# Side-chain replacements in a minibinder against a Bacteroidota protein

The starting design is a helical minibinder of 94 residues, set against a protein annotated as a nuclear pore complex subunit from Bacteroidota, possibly a single domain of it.

Target: MEALIIKETNDTPTITFDKENNRFEIKGKSLPENVNSFYEPVLKWLEQYFENPNPKTEFYFNLDYLNTASSKSMLSLLLILESAVTAGHKVEIIWQYLIDDEDMFDVGEEYSQIIKVPFKFESFESED

Starting design: QEEEEEERLEELSEEERERAKARQELLRAFDAFDEDLDEEEFQREVDRLARHSRFADDPELLGRFIQFIFRLNGDDPARRERFMEAFEEYLERQ

Here is the predicted structure of the unmutated complex.
Amino acid sequence: MEALIIKETNDTPTITFDKENNRFEIKGKSLPENVNSFYEPVLKWLEQYFENPNPKTEFYFNLDYLNTASSKSMLSLLLILESAVTAGHKVEIIWQYLIDDEDMFDVGEEYSQIIKVPFKFESFESED
Amino acid sequence: QEEEEEERLEELSEEERERAKARQELLRAFDAFDEDLDEEEFQREVDRLARHSRFADDPELLGRFIQFIFRLNGDDPARRERFMEAFEEYLERQ
Repeated sequence: MEALIIKETNDTPTITFDKENNRFEIKGKSLPENVNSFYEPVLKWLEQYFENPNPKTEFYFNLDYLNTASSKSMLSLLLILESAVTAGHKVEIIWQYLIDDEDMFDVGEEYSQIIKVPFKFESFESED
Repeated sequence: QEEEEEERLEELSEEERERAKARQELLRAFDAFDEDLDEEEFQREVDRLARHSRFADDPELLGRFIQFIFRLNGDDPARRERFMEAFEEYLERQ
């Protein structure tokens, strides 16, 4: 399965979904002008991936910002992960956030109360 | 060729289609609660969500989901409290 690699822009995150190297990460800011156009290939890739997933899949989320429209697409993404867990696949979410970013921690915590996928929370410090 | 692909998609994706439909019904709530709903409109949307399989026997989860939508839509605490009071009234009428 070919990897999905999307480079970040000022308004869109880096996407790195690579089955062969077992790497799954979304990093940066999400406020695309056309949210559906940006996330549609991401969601389709995940649906195809879970037809024959790796033995264990760890998804890393390292978000700086997430607008409302992106939050809807992110919920769609997380529900695909939940469907995979329900189907018996091993999936874990690693929610990474700046230690001082209470808003992004709260976003992850709220998703974790709704989404039936194991969450692990990892804080990190700003390098500046 | 198109018929074979459609038949294959139906067979392989029937469970996926049902899950996608359920996901779309959850996501519809973001648009509905982003509007300035009156009490009757709010109760209708809550009733639709309450019938969703995810919330069928879990009113606490339904409440958390509604709060989640309002927080992500940028609602202030007063609007969130007003809707949660309306949700409590919905539960009392169950």

All structures and binding effects here are computed, not measured.

Binder helix 2 lays L26, L27 and F30 along target K72, L75, S76 and L79, while its R23 and D31 form salt bridges with target E47 and K72. On helix 4, binder F65 and F68 meet target I114, R71 pairs with target E110, and L72 reaches target T68 and S71. From a loop, binder R54 engages target E82 and the backbone of I114.

## 1. R23->Q and Q43->R

Predicted affinity rises with R23->Q and Q43->R. Binder Q23 gives up the salt bridge to target E47 but hydrogen-bonds to target S83 and the L79 backbone, while position 43 makes no lasting contact. The new bonds may explain the gain, though neither replacement is tested alone. Both enter the working design.

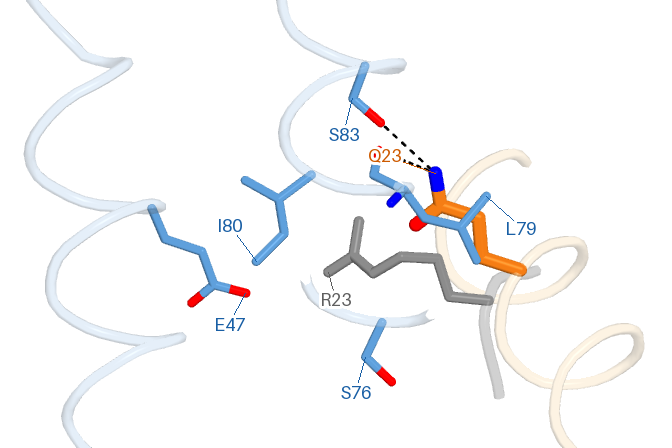
R23->Q near target E47, L79 and S83, with the old side chain gray, the new one orange and target residues blue. Only one of the repeated predictions is pictured each time, with dashes for its possible hydrogen bonds; a bond that most other predictions lack is treated as absent in the text.

## 2. L27->I and L72->Q

With L27->I and L72->Q, predicted affinity falls sharply. In helix 2, binder I27 keeps target L75 and S76 but loses K72 and L79, perhaps because its branched shape fits less well. Binder Q72 adds a hydrogen bond to target S71. The pair is dropped.

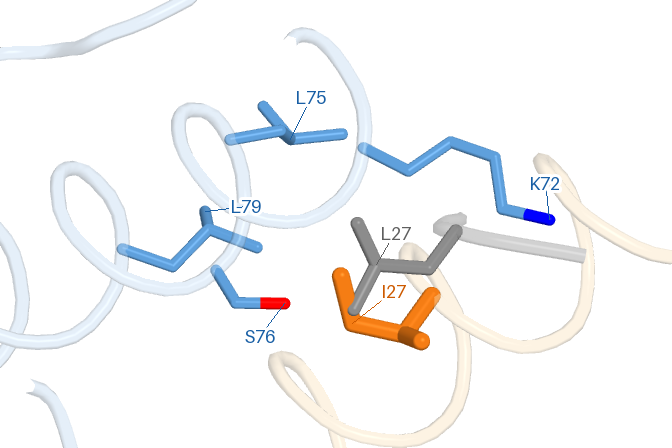
L27->I beside target K72, L75, S76 and L79.

## 3. R54->V and F68->K

Combining R54->V and F68->K makes predicted affinity fall steeply, and no reliable binding arrangement emerges. Valine cannot reproduce the salt bridge to target E82, and lysine puts a charge where a ring lay against target E110 and Y111. Either could be responsible, and neither is kept.

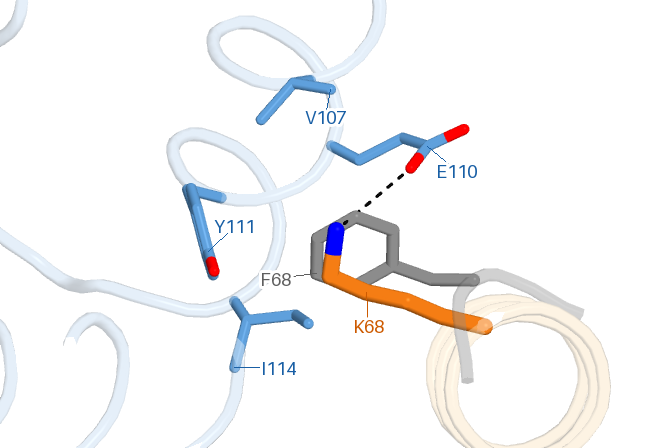
F68->K with target V107, E110, Y111 and I114.

## 4. F68->A

F68->A alone causes a large fall in predicted affinity, again leaving the binder's placement uncertain. This working design appears to depend on the ring's contact with target E110 and Y111, so F68 stays.

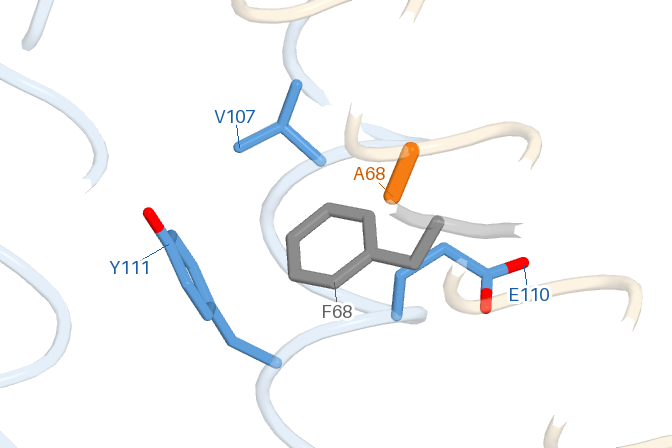
F68->A with target V107, E110 and Y111.

## 5. F30->W

Predicted affinity rises with F30->W. The tryptophan meets the same target residues, S71, K72 and L75, and binder D31 now also rests against target K72. The larger ring probably covers this patch more fully. W30 is carried forward.

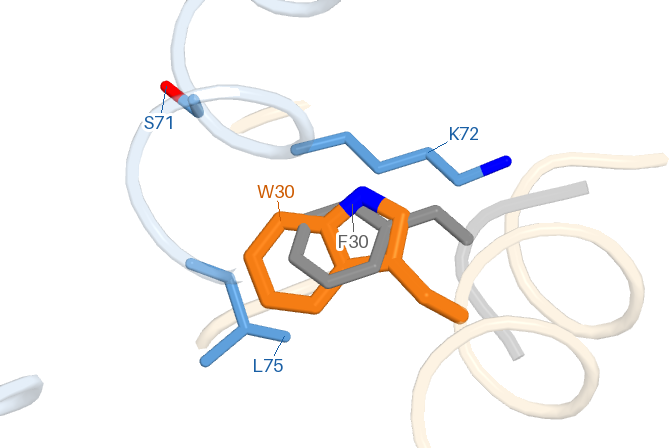
F30->W beside target S71, K72 and L75.

## 6. R71->H and L72->N

R71->H with L72->N brings a fall in predicted affinity. Binder R71 had formed salt bridges with target D106 and E110, whereas both new residues hydrogen-bond to E110. Largely neutral side chains may suit this acidic patch less well, and binder position 72 also loses target S71. Neither is adopted.

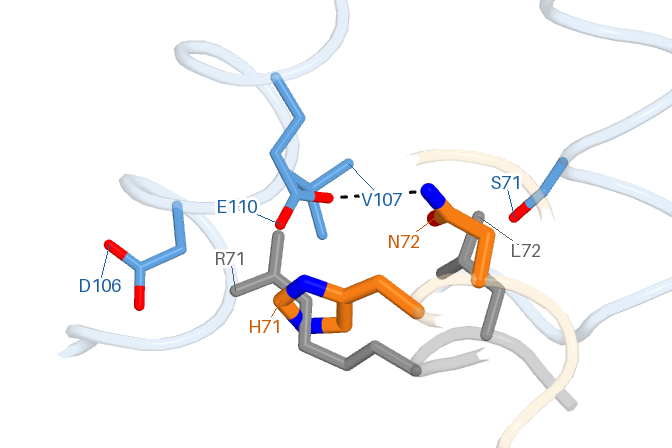
R71->H and L72->N with target S71, D106, V107 and E110.

## 7. D31->N

On replacement D31->N, predicted affinity falls. Asparagine still touches target K72, but the salt bridge becomes a hydrogen bond. Since the side chains are similar in size, the lost charge is the likely cause. D31 remains.

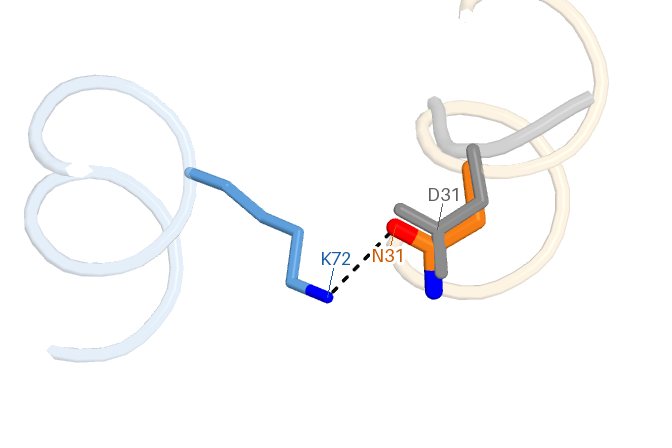
D31->N next to target K72.

## 8. L27->R

L27->R produces a steep fall in predicted affinity. Binder R27 retains target L79 but loses L75 and S76. A charged group seems poorly suited to this leucine-lined surface, so the variant is discarded.

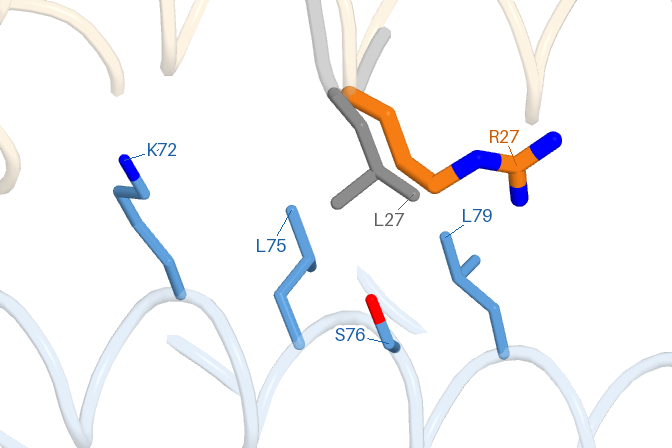
L27->R with target K72, L75, S76 and L79.

## 9. Q23->N and L27->F

Predicted affinity falls with Q23->N and L27->F. Binder N23 loses the hydrogen bonds to target S83 and the L79 backbone, plausibly because it is too short. Binder F27 trades target L79 for K72. Their effects cannot be separated, and both are set aside.

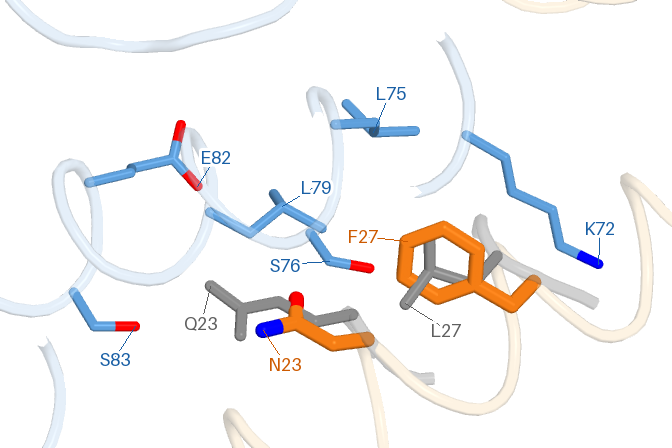
Q23->N and L27->F near target K72, L75, L79 and S83.

## 10. S53->P and A86->L

With S53->P and A86->L, predicted affinity rises. Neither binder position touches the target consistently, before or after, so contacts do not explain the gain. Proline might stiffen the loop beside binder R54, or leucine might stabilize helix 5. Both join the working design.

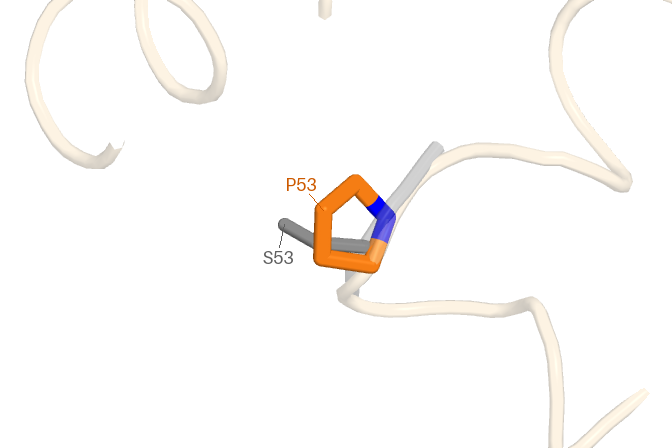
S53->P, with no target residue close enough to be drawn.

## 11. F68->A and L91->R

F68->A with L91->R leaves predicted affinity about level. Binder A68 keeps target I114 but loses V107, E110 and Y111, while position 91 stays clear of the target. Binder W30 gains a hydrogen bond to target S71, and binder L72 reaches target V107. The contrast with variant 4 suggests that the need for F68 depends on the rest of the binder. The working design stands.

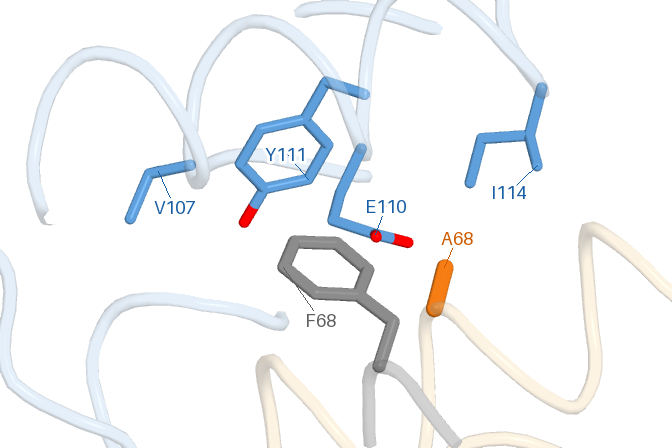
F68->A near target V107, E110, Y111 and I114.

## 12. E45->R and G63->E

Predicted affinity falls with E45->R and G63->E. These positions, in binder helices 3 and 4, make no lasting target contact, so the cause is unclear. Neither replacement is kept.

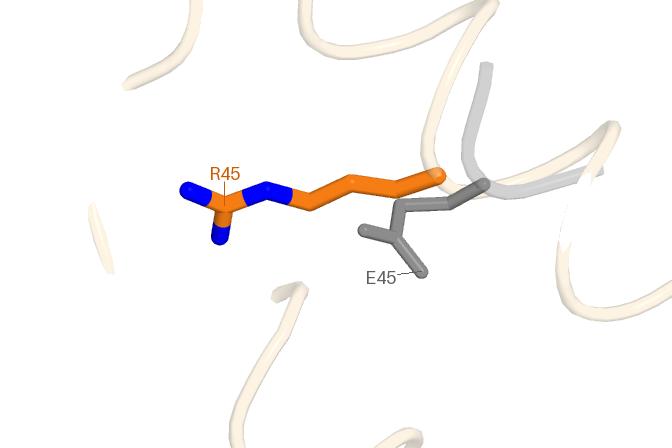
E45->R, with no target residue near enough to show.

## 13. A22->G and Q67->R

For A22->G with Q67->R, predicted affinity falls. Neither position engages the target steadily, and the contacts offer no explanation, although glycine could loosen binder helix 2. The pair is dropped.

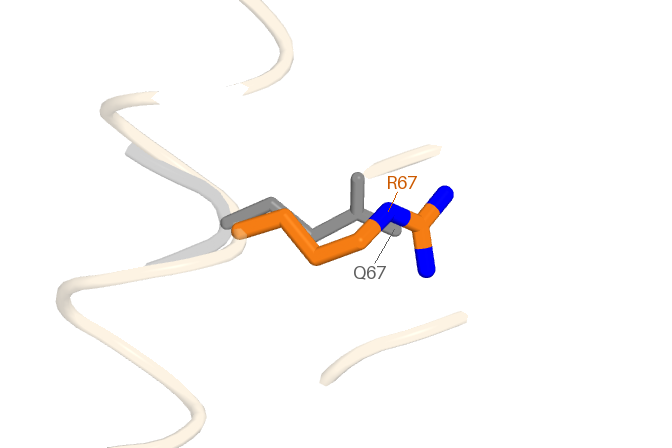
Q67->R, with no target residue within drawing range.

## 14. R54->E and R71->T

A large fall in predicted affinity follows R54->E and R71->T. Binder E54 loses the salt bridge to target E82 and the hydrogen bond to the I114 backbone, and only grazes target K116. Binder T71 no longer reaches target D106. Losing positive charge opposite both acidic sites is a plausible cause, so the arginines stay.

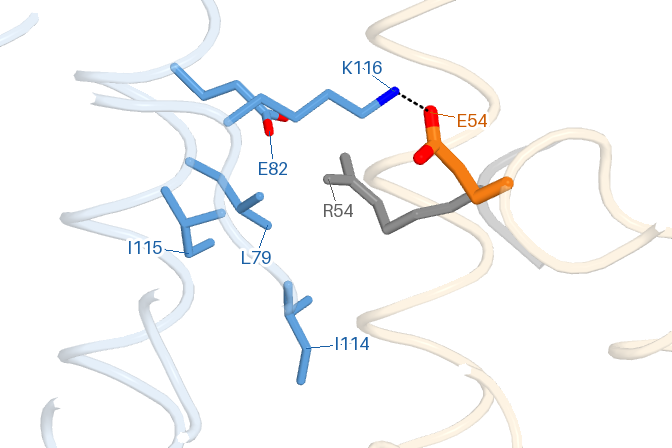
R54->E near target E82, I114 and K116.

## 15. W30->S and R71->H

Predicted affinity falls sharply with W30->S and R71->H. The small serine scarcely reaches target K72 and L75, probably leaving bare the patch that the ring covered. Histidine exchanges the salt bridge to target D106 for a hydrogen bond to E110. Either may contribute, and neither is retained.

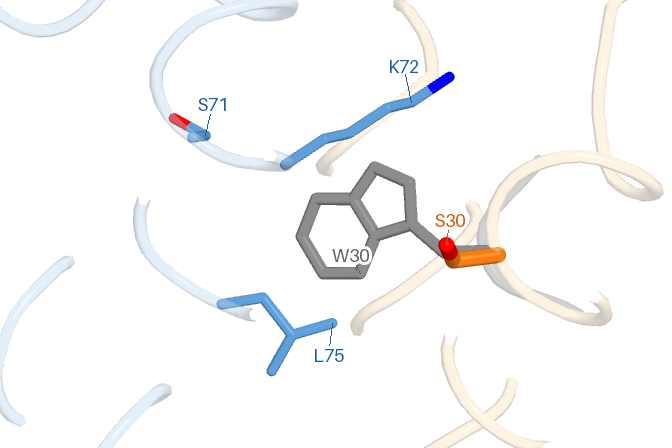
W30->S beside target S71, K72 and L75.

## 16. Q23->W and F65->I

With Q23->W and F65->I, predicted affinity falls. Binder W23 lies against target L79 and I114 without glutamine's hydrogen bonds, and binder L26 and L27 lose target L79, perhaps displaced by its bulk. Binder I65 preserves the contact with target I114. The working design is unchanged.

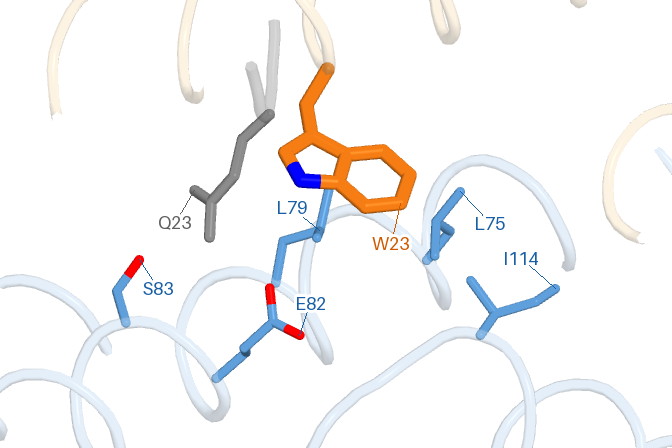
Q23->W near target L79, S83 and I114.

## 17. L27->Q

L27->Q makes predicted affinity fall steeply. Binder Q27 hydrogen-bonds to target S76 and the K72 backbone but loses target L75 and L79. The polar bonds apparently cannot make up for the lost hydrophobic contact, and L27 stays.

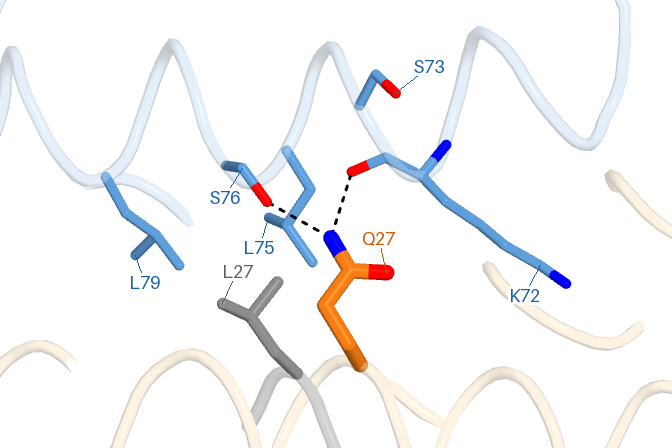
L27->Q with target K72, L75, S76 and L79.

## 18. E11->G and F68->A

Predicted affinity is essentially unchanged by E11->G and F68->A. Binder position 11 makes no lasting contact, and A68 again keeps only target I114. Binder W30 gains contacts with target S71 and I114, and binder F65 with target L75, which may compensate. The variant is not adopted.

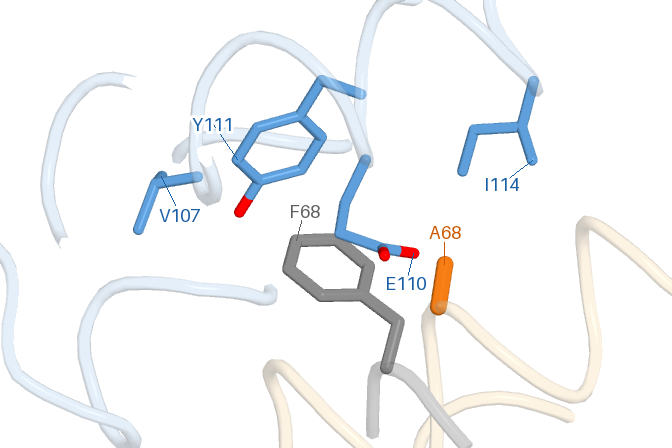
F68->A beside target V107, E110, Y111 and I114.

## The final design

The best design is variant 10, which carries R23->Q, F30->W, Q43->R, S53->P and A86->L. Its predicted affinity is far above that of the starting design, and its interface is modelled with confidence.

Final sequence: QEEEEEERLEELSEEERERAKAQQELLRAWDAFDEDLDEEEFRREVDRLARHPRFADDPELLGRFIQFIFRLNGDDPARRERFMELFEEYLERQ

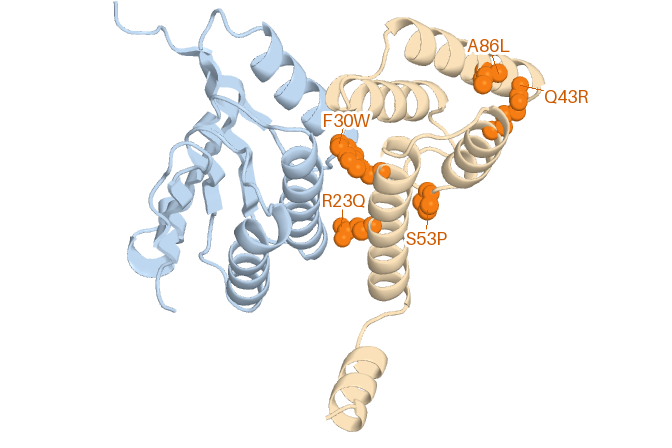
The final complex, with the target pale blue, the binder pale orange and side chains that differ from the start as orange spheres.

## What this target wants

The predictions favor a hydrophobic face on binder helix 2, laid over target L75, L79 and the stalk of K72. Position 27 does best with leucine, and position 30 with a large aromatic, tryptophan over phenylalanine. On helix 4, binder F65 and F68 cover target I114 and its surroundings, although alanine at 68 is tolerated in the later variants.

Around this core, the predictions favor complementary polar groups. The clearest case is aspartate at binder position 31, opposite target K72. Paired replacements also support arginine at 54 facing target E82, arginine at 71 facing target D106 and E110, and glutamine at 23 reaching target S83 and the L79 backbone.

The predictions argue against polar or charged side chains at 27, a neutral one at 31 and, less directly, a small one at 30 or the loss of either arginine. Extra hydrogen bonds do not appear to repay lost hydrophobic contact at 27, and positions that never steadily touch the target can still move predicted affinity in either direction.